A nanobody against a RelE-family toxin from Capnocytophaga

A glutamate on one of the target's helices sits where two binder loops meet, forming a salt bridge with CDR2 while CDR3 lies against it. The target is the RelE-family toxin component of a Capnocytophaga toxin-antitoxin system, and the binder is a nanobody. All structures here are computed models, and all binding outcomes are predictions drawn from them.

Target sequence: MVIRWSFEAKKDYHNSLDYWEEHNGSFEYSSKIIKAVEELELELSNTPLYLGRYSRELQMYVRDILKGRFLIYFTVNEAEDLIEIHYFRGVKQQSIE

Starting binder: DVQLVESGGGLVQAGGSLRLSCAASGFTISNSLLYWGRQAPGKGREWVSGILVRFDYIAYASSVKGRFTISRDNAKNTLYLQMNNLKPEDTALYYCVKVKLAGAYGDSGDDDYDYWGQGTQVTVSS

Predicted structure:
């Protein structure tokens, strides 16, 4: 499956990377976030049996990375073989559910 | 065969500028996480600036913000570091690093460690 990021998801991802680099004064934690995102993207692109928790309110699947510290919200379009990532949220951010 | 070759180091007076290059081979930088680090004599390694090329995400250590600019040329498969207003404290061996990612975008997932260049020496005289 092909993975596409919405403009909003890319923006939230960048903001989270910036926040943690500024907070820590170091690139190391942001590197861990990036590694975990790519691991999830590889897993999702390989058509996993388990997609994630389904949020009825958002009508999206939800996966976490780094032991629940960040949430990734996405939809699956089977007709186009496409996964679209709509939101990227740190757990400390206000919930969108 | 992943290789990273740094160049552009040298001796420069305080307030001066240098441009470092990191020529990459054995992988395409367009889908990579790359960074510049440095190590001063008798000190530990310090992260300087990083880029996640696929997203055009760039970050800088606070000690170099506003003075250093990371960039790349995907066609030349090369990472750059423009260093302006250099200070004696910037004296170090500068190296580039390719961070191992999961390979979702054409990078291999089988290697468990990062690749390091040998570095280029920057010496800033007062």
């Amino acid at each position: 499956m092909v993975i596409r990021w919405s403009f909003e998801a890319k923006k939230d991802y960048h903001n989270s990377l910036d926040y943690w680099e500024e907070h820590n004064g170091s690139f190391e934690y942001s590197s861990k976030i990036i590694k975990a995102v790519e691991e999830l993207e590889l897993e999702l692109s390989n058509t996993p049996l388990y997609l994630g928790r389904y949020s009825r309110e958002l009508q999206m699947y939800v996966r976490d990375i780094l032991k629940g510290r960040f949430l990734i919200y996405f939809t699956v379009n089977e007709a186009e073989d496409l996964i679209e990532i709509h939101y990227f949220r740190g757990v400390k951010q206000q919930s969108i559910e | 065969d992943v290789q990273l070759v740094e160049s552009g180091g040298g001796l420069v007076q305080a307030g001066g500028s240098l441009r470092l290059s990191c020529a990459a081979s054995g992988f395409t930088i367009s889908n990579s996480l790359l960074y510049w680090g440095r190590q001063a004599p008798g000190k530990g390694r310090e992260w300087v600036s990083g880029i996640l090329v696929r997203f055009d995400y760039i970050a800088y250590a606070s000690s170099v913000k506003g003075r250093f600019t990371i960039s790349r040329d995907n066609a030349k498969n090369t990472l750059y570091l423009q260093m302006n207003n250099l200070k004696p404290e910037d004296t170090a061996l500068y190296y580039c690093v390719k961070v191992k990612l999961a390979g979702a975008y054409g990078d291999s997932g089988d290697d468990d460690y990062d690749y390091w260049g040998q570095g280029t020496q920057v010496t800033v005289s007062s």

Numbering is sequential along each chain. Every swap is in the binder, and each variant is compared with the reference, the best design so far.

1. The first variant changes leucine 52 to isoleucine, arginine 54 to histidine and tyrosine 57 to isoleucine, all in CDR2. Leu52 rests on target Tyr13 and Ile34, and Arg54 forms salt bridges with target Glu38 and Glu41. Tyr57 lies against target His14, Leu17, Asp18 and Phe27 and hydrogen-bonds to Asp18. Following these swaps, the binder is predicted to bind far less tightly. No reliable complex emerges, perhaps because the salt bridges and the tyrosine's hydrogen bonds are lost together.

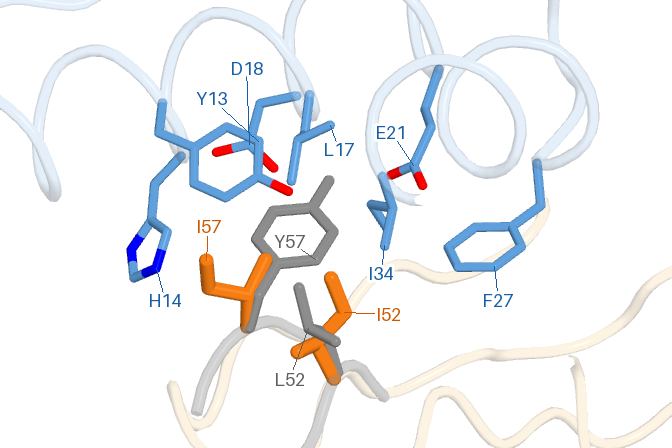
Tyr57 to isoleucine and Leu52 to isoleucine on the reference pose, with old side chains gray, new ones orange and target residues, including Tyr13, Asp18 and Ile34, blue. Dashes in these pictures mark polar contacts in a single prediction; only those that persist from model to model count as bonds in the text.

2. This variant takes leucine 33 to glutamate, leucine 52 to alanine and tyrosine 57 to aspartate. Leu33, in CDR1, touches target Ser31 and Ile34, sharing the latter with Leu52, while Tyr57 bonds to target Asp18. In the prediction, the swaps appear to impair binding severely. The pose is uncertain. Stripping hydrophobic cover from target Ile34 and placing an acid beside Asp18 are both plausible costs.

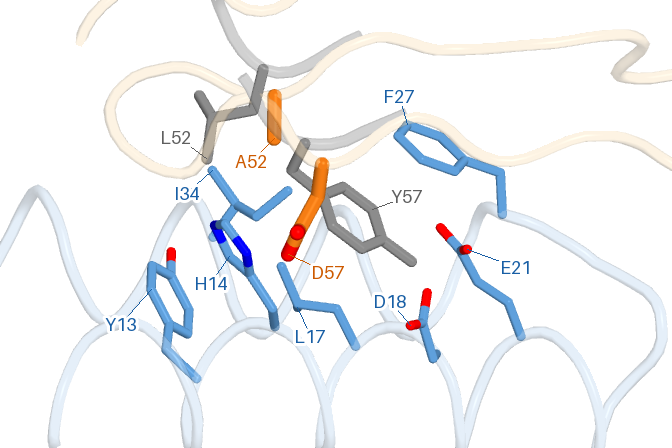
Tyr57 to aspartate and Leu52 to alanine on the reference pose, near target Tyr13, Asp18 and Ile34.

3. Arginine 54 to glycine and tyrosine 57 to leucine come with leucine 101 to glutamine and tyrosine 105 to leucine. Beyond the CDR2 contacts already described, Leu101 in CDR3 leans on target Lys35 and Glu38, and Tyr105 covers target Glu38 and Glu41, hydrogen-bonding to the latter. This binder should, by prediction, bind far less avidly than the reference. It finds no settled position, possibly because three partners of target Glu38 change at once.

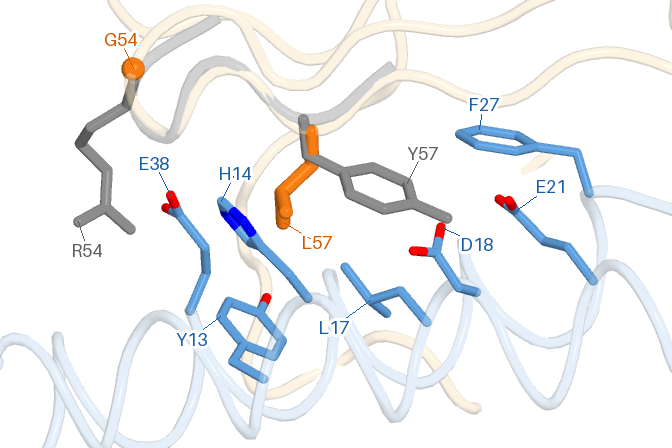
Tyr57 to leucine and Arg54 to glycine on the reference pose, near target Asp18, Phe27 and Glu38.

4. The swaps are arginine 54 to isoleucine, phenylalanine 55 to tyrosine, leucine 101 to glutamine and alanine 104 to glutamate. Phe55 nestles among target Trp5, Lys10, Tyr13 and His14, its backbone bonding to His14. Ala104 touches target Glu41 and Leu42, next to the glutamates that Arg54 and Leu101 contact. Binding is predicted to become much weaker, and the model gives no trustworthy pose. Removing a positive charge and adding a negative one probably suits this acidic helix poorly, though no swap is isolated.

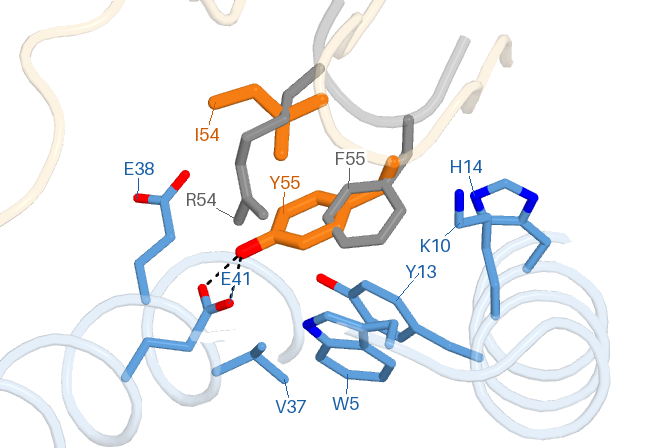
Phe55 to tyrosine and Arg54 to isoleucine, with target Trp5, Tyr13, Glu38 and Glu41.

5. This variant combines leucine 52 to arginine, arginine 54 to lysine, tyrosine 57 to leucine and aspartate 114 to glutamate. The three CDR2 residues reach target Ile34, Glu38 and Asp18 respectively, whereas Asp114 only grazes target Lys35. The swaps appear to impair modelled binding greatly. No dependable pose results. Lysine keeps the charge at 54, but leucine cannot supply the hydrogen bonds of Tyr57, and arginine may fit badly against target Ile34.

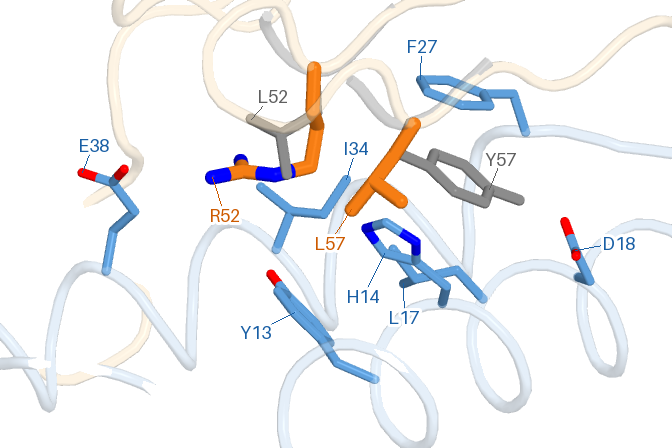
Tyr57 to leucine and Leu52 to arginine on the reference pose, near target Asp18, Ile34 and Glu38.

6. Phenylalanine 55 to histidine is tried alone, in the pocket formed by target Trp5, Lys10, Tyr13 and His14. The binder with this swap is expected to bind less avidly than the reference. His55 keeps target Trp5 and Tyr13 but loses Lys10 and His14, backbone bond included. A smaller, more polar ring probably fills the pocket less well.

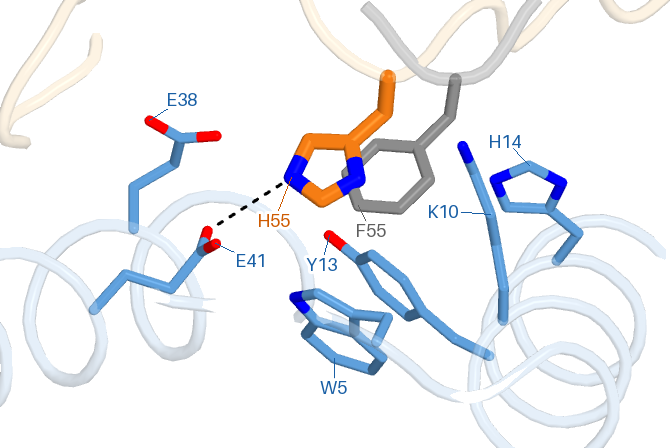
Phe55 to histidine among target Trp5, Lys10, Tyr13 and His14.

7. Tyrosine 57 to glutamate replaces the ring that spans target His14, Leu17 and Phe27 and bonds to both the side chain and backbone of Asp18. Following this swap, the binder is predicted to bind far less tightly. The complex is no longer well defined. Glutamate likely gives up the packing while bringing negative charge toward target Asp18 and Glu21.

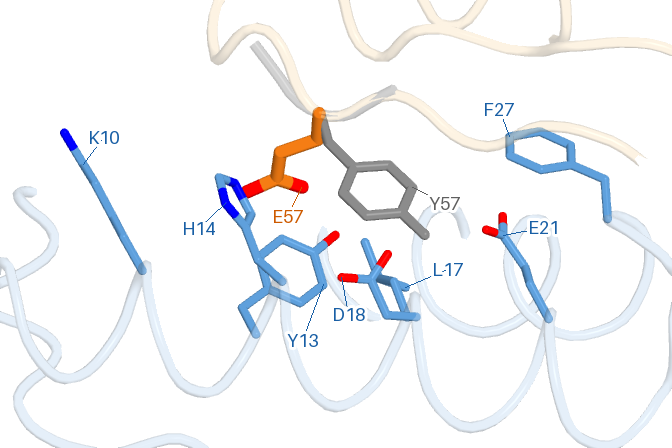
Tyr57 to glutamate on the reference pose, near target His14, Leu17, Asp18 and Glu21.

8. Phenylalanine 55 to aspartate and tyrosine 57 to phenylalanine accompany leucine 101 to tryptophan and tyrosine 105 to aspartate. The CDR2 pair flanks target His14, and the CDR3 pair touches target Glu38. Together the swaps appear to cut predicted binding sharply. With no credible pose, the candidate causes include a charge in the aromatic pocket, the missing hydroxyl at 57 and an acid facing the target's glutamates.

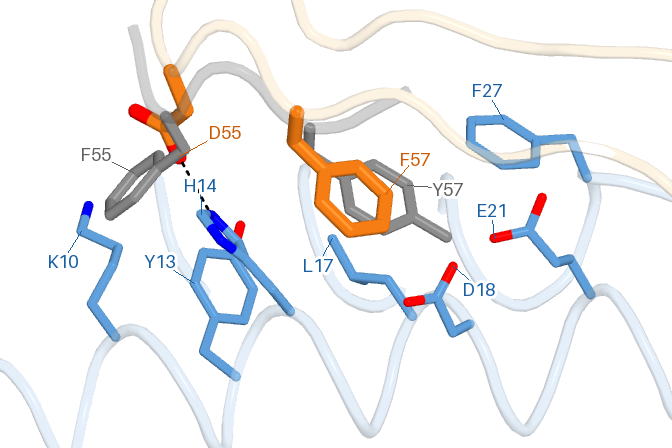
Tyr57 to phenylalanine and Phe55 to aspartate, with target Lys10, Tyr13, His14 and Asp18.

9. Alanine 102 to glutamate alters a small CDR3 residue that sits against target Glu38 and Glu39. This binder should bind less avidly in the model. Glu102 makes no lasting contact with the target, most likely because the neighbouring acids repel it.

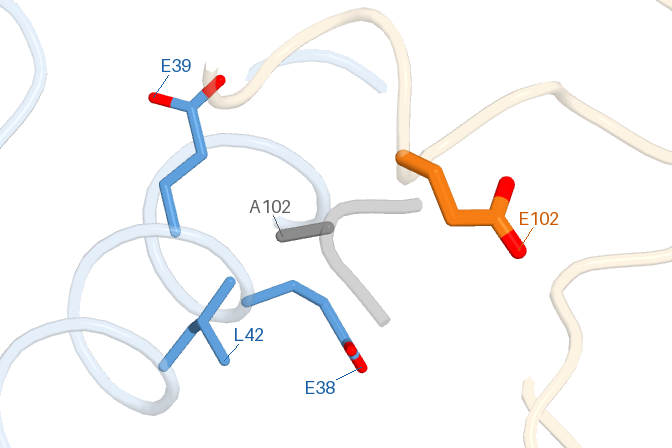
Ala102 to glutamate beside target Glu38, Glu39 and Leu42.

10. Phenylalanine 55 to tyrosine, by itself this time, adds a hydroxyl to the ring held by target Trp5, Lys10, Tyr13 and His14. The binder is predicted to bind much less tightly, and its placement becomes unreliable. The pocket may lack either room or a partner for the hydroxyl. This swap alone could account for variant 4.

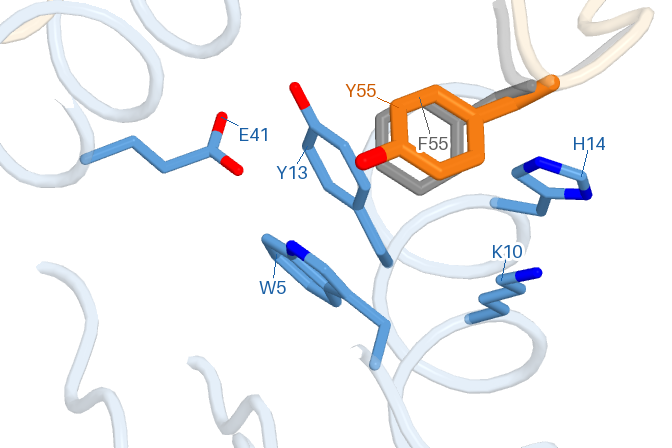
Phe55 to tyrosine on the reference pose, among target Trp5, Lys10, Tyr13 and His14.

11. The swaps are leucine 52 to isoleucine, arginine 54 to lysine, tyrosine 57 to glycine and tyrosine 105 to arginine. The old residues contact target Ile34, Glu38, Asp18 and Glu41, among others. The combination appears to impair computed binding badly and yields no convincing pose. Losing the whole side chain at 57 is a likely contributor, so the milder swaps cannot be judged.

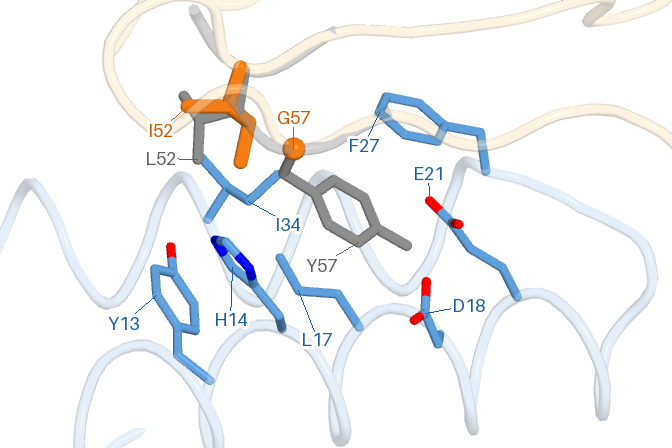
Tyr57 to glycine and Leu52 to isoleucine on the reference pose, near target Tyr13, Asp18 and Ile34.

12. This variant has leucine 52 to tyrosine, lysine 100 to serine and alanine 102 to proline. Leu52 touches target Tyr13 and Ile34, Lys100 brushes target Lys35, and Ala102 meets target Glu38 and Glu39. The binder is expected to bind more avidly and becomes the reference, carrying all three swaps forward. Tyr52 gives up target Tyr13, keeps Ile34 and gains a hydrogen bond to Glu38. Pro102 retains alanine's contacts and may stiffen the loop, while Ser100 removes a like charge near target Lys35. Any of these could contribute.

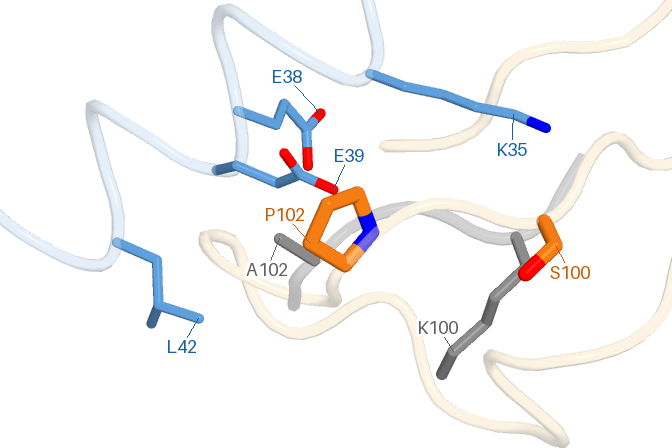
Ala102 to proline and Lys100 to serine, with target Lys35, Glu38, Glu39 and Leu42.

13. Phenylalanine 55 to methionine changes a residue that still lies against target Trp5, Lys10, Tyr13 and His14, though now without its backbone bond. Following this swap, the binder is predicted to bind more tightly, and it becomes the reference. Met55 packs with target Trp5, Lys10 and Tyr13 and restores the backbone bond to His14. Binder Tyr57 gains packing and a hydrogen bond with target Glu21. In the framework, Trp47 reaches target Ser26 while Ala59 leaves target Phe27. A flexible, nonpolar chain probably lets CDR2 settle better than the rings do.

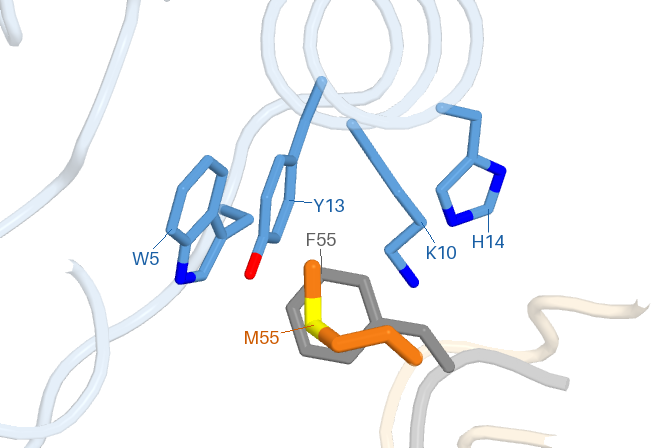
Phe55 to methionine among target Trp5, Lys10, Tyr13 and His14.

14. Tyrosine 57 to glycine comes with serine 100 to arginine and aspartate 114 to asparagine. Tyr57 now bonds to target Asp18 and Glu21, while the other two only skim target Lys35. The swaps appear to weaken predicted binding drastically, leaving the pose unresolved. The missing tyrosine is the likeliest cause, given its many contacts, although it is not isolated here.

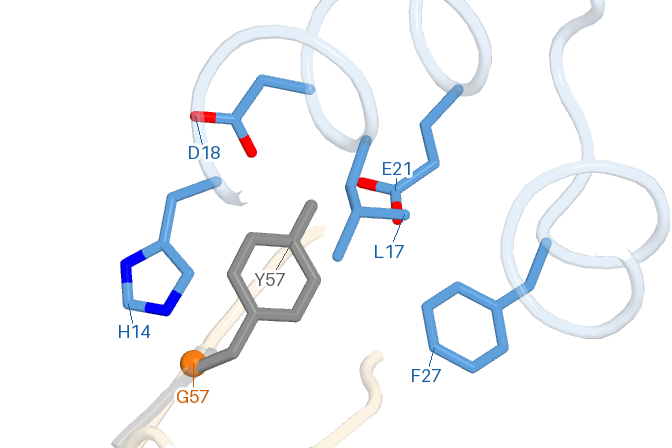
Tyr57 to glycine on the reference pose, near target His14, Leu17, Asp18, Glu21 and Phe27.

15. The swaps are serine 32 to alanine, serine 100 to proline, alanine 104 to leucine and serine 108 to proline. Ala104 touches target Leu42, Ser100 hardly reaches target Lys35, and the other serines have no steady contact. This binder should bind more avidly in the model and becomes the reference with all four swaps. Leu104 spreads over target Glu38, Glu41 and Leu42, and the backbone of binder Gly103 bonds to Glu38. Binder Tyr105 leaves the glutamates, and Tyr57 loses target Phe27. The other new residues add no contacts. Fuller packing and a stiffer CDR3 are both possible explanations.

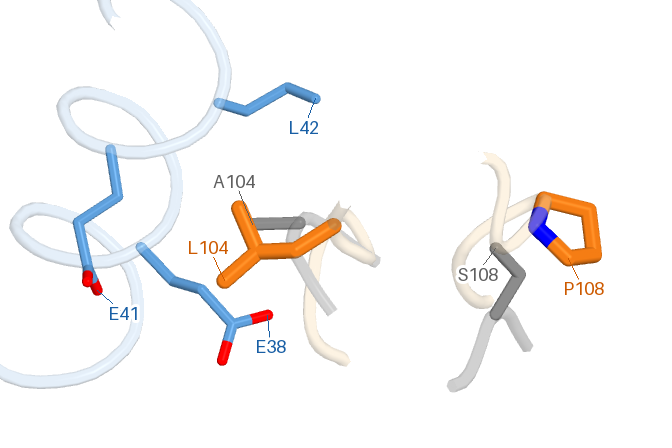
Ala104 to leucine and Ser108 to proline, with target Glu38, Glu41 and Leu42.

16. Tyrosine 105 to asparagine replaces a ring that now rests on target Val2 and bonds to the backbone of target Ile3. The binder is predicted to bind about as tightly as the reference, which keeps its tyrosine. Asn105 has no steady contact, and the bond from binder Gly103 to target Glu38 disappears, while binder Tyr52 gains packing there. The contact with the target's strand seems dispensable.

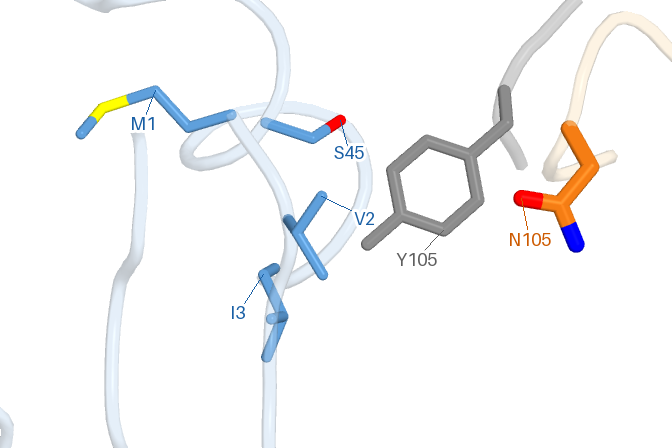
Tyr105 to asparagine near target Met1, Val2 and Ile3.

17. Leucine 101 to lysine changes a residue lying against target Glu38. The swap appears to impair predicted binding severely. Lys101 forms no salt bridge or other stable contact, and binder Gly103 loses its bond to Glu38. New packing by binder Tyr52 on target Glu38 and binder Val99 on target Ser31 does not compensate. Leucine's fit probably matters more than an opposite charge, and nearby target Lys35 may repel the lysine.

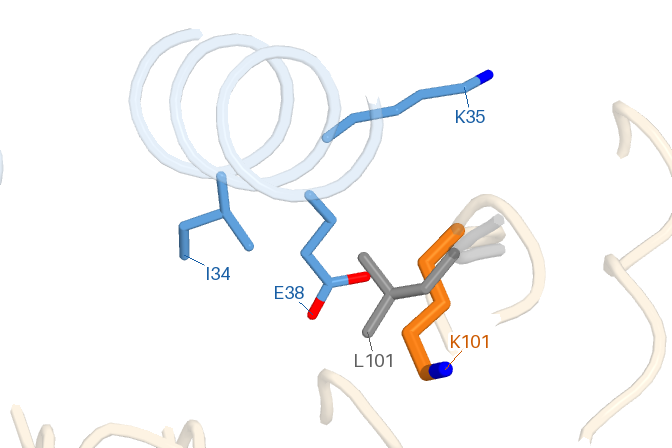
Leu101 to lysine near target Ile34, Lys35 and Glu38.

18. This variant takes tyrosine 52 to aspartate, tyrosine 105 to histidine and aspartate 112 to asparagine. Tyr52 touches target Ile34 and bonds to Glu38, Tyr105 meets target Val2 and Ile3, and Asp112 has no regular partner. The binder is expected to bind far less avidly than the reference, and no clear pose emerges. Since position 105 tolerates asparagine, suspicion falls mainly on Asp52, which would face target Glu38 with a like charge.

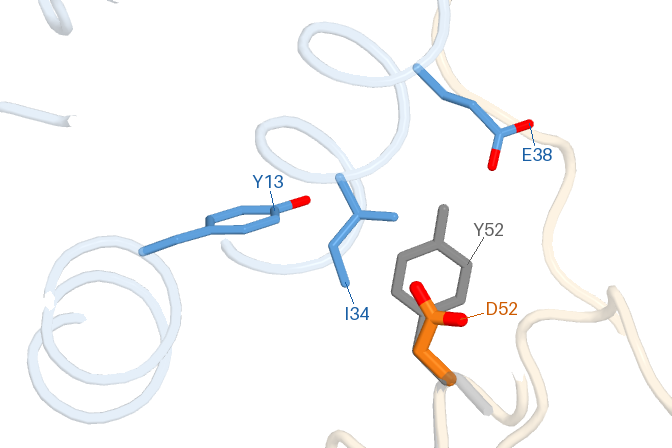
Tyr52 to aspartate on the reference pose, near target Tyr13, Ile34 and Glu38.

The best design is variant 15, which also carries the swaps of variants 12 and 13. It is predicted to bind far better than the starting binder, with a confidently modelled interface.

Final binder: DVQLVESGGGLVQAGGSLRLSCAASGFTISNALLYWGRQAPGKGREWVSGIYVRMDYIAYASSVKGRFTISRDNAKNTLYLQMNNLKPEDTALYYCVKVPLPGLYGDPGDDDYDYWGQGTQVTVSS

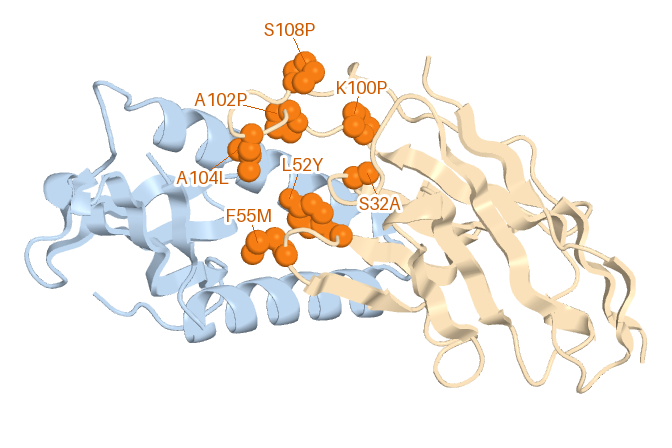
The final complex, with the target pale blue, the binder pale orange and side chains that differ from the start as orange spheres.

The predictions favor a CDR2 with tyrosine at 57, bonding to target Asp18 and Glu21, and a nonpolar residue at 55, where methionine does best among those tried. Around target Glu38, they favor Tyr52 as a hydrogen-bond donor and Leu101, Pro102 and Leu104 as uncharged packing, though the swaps at 52, 102 and 104 succeed only in groups. Binder Arg54 bridges target Glu38 and Glu41 and looks worth keeping, but is never changed alone. Binder Leu33, Tyr35 and Trp47 cover target Phe27, and binder Asp56 pairs with target Lys10, none of them tested singly. Position 105 appears more forgiving. The predictions argue against acids facing the target's acidic patches, polar rings at 55 and lysine in place of Leu101.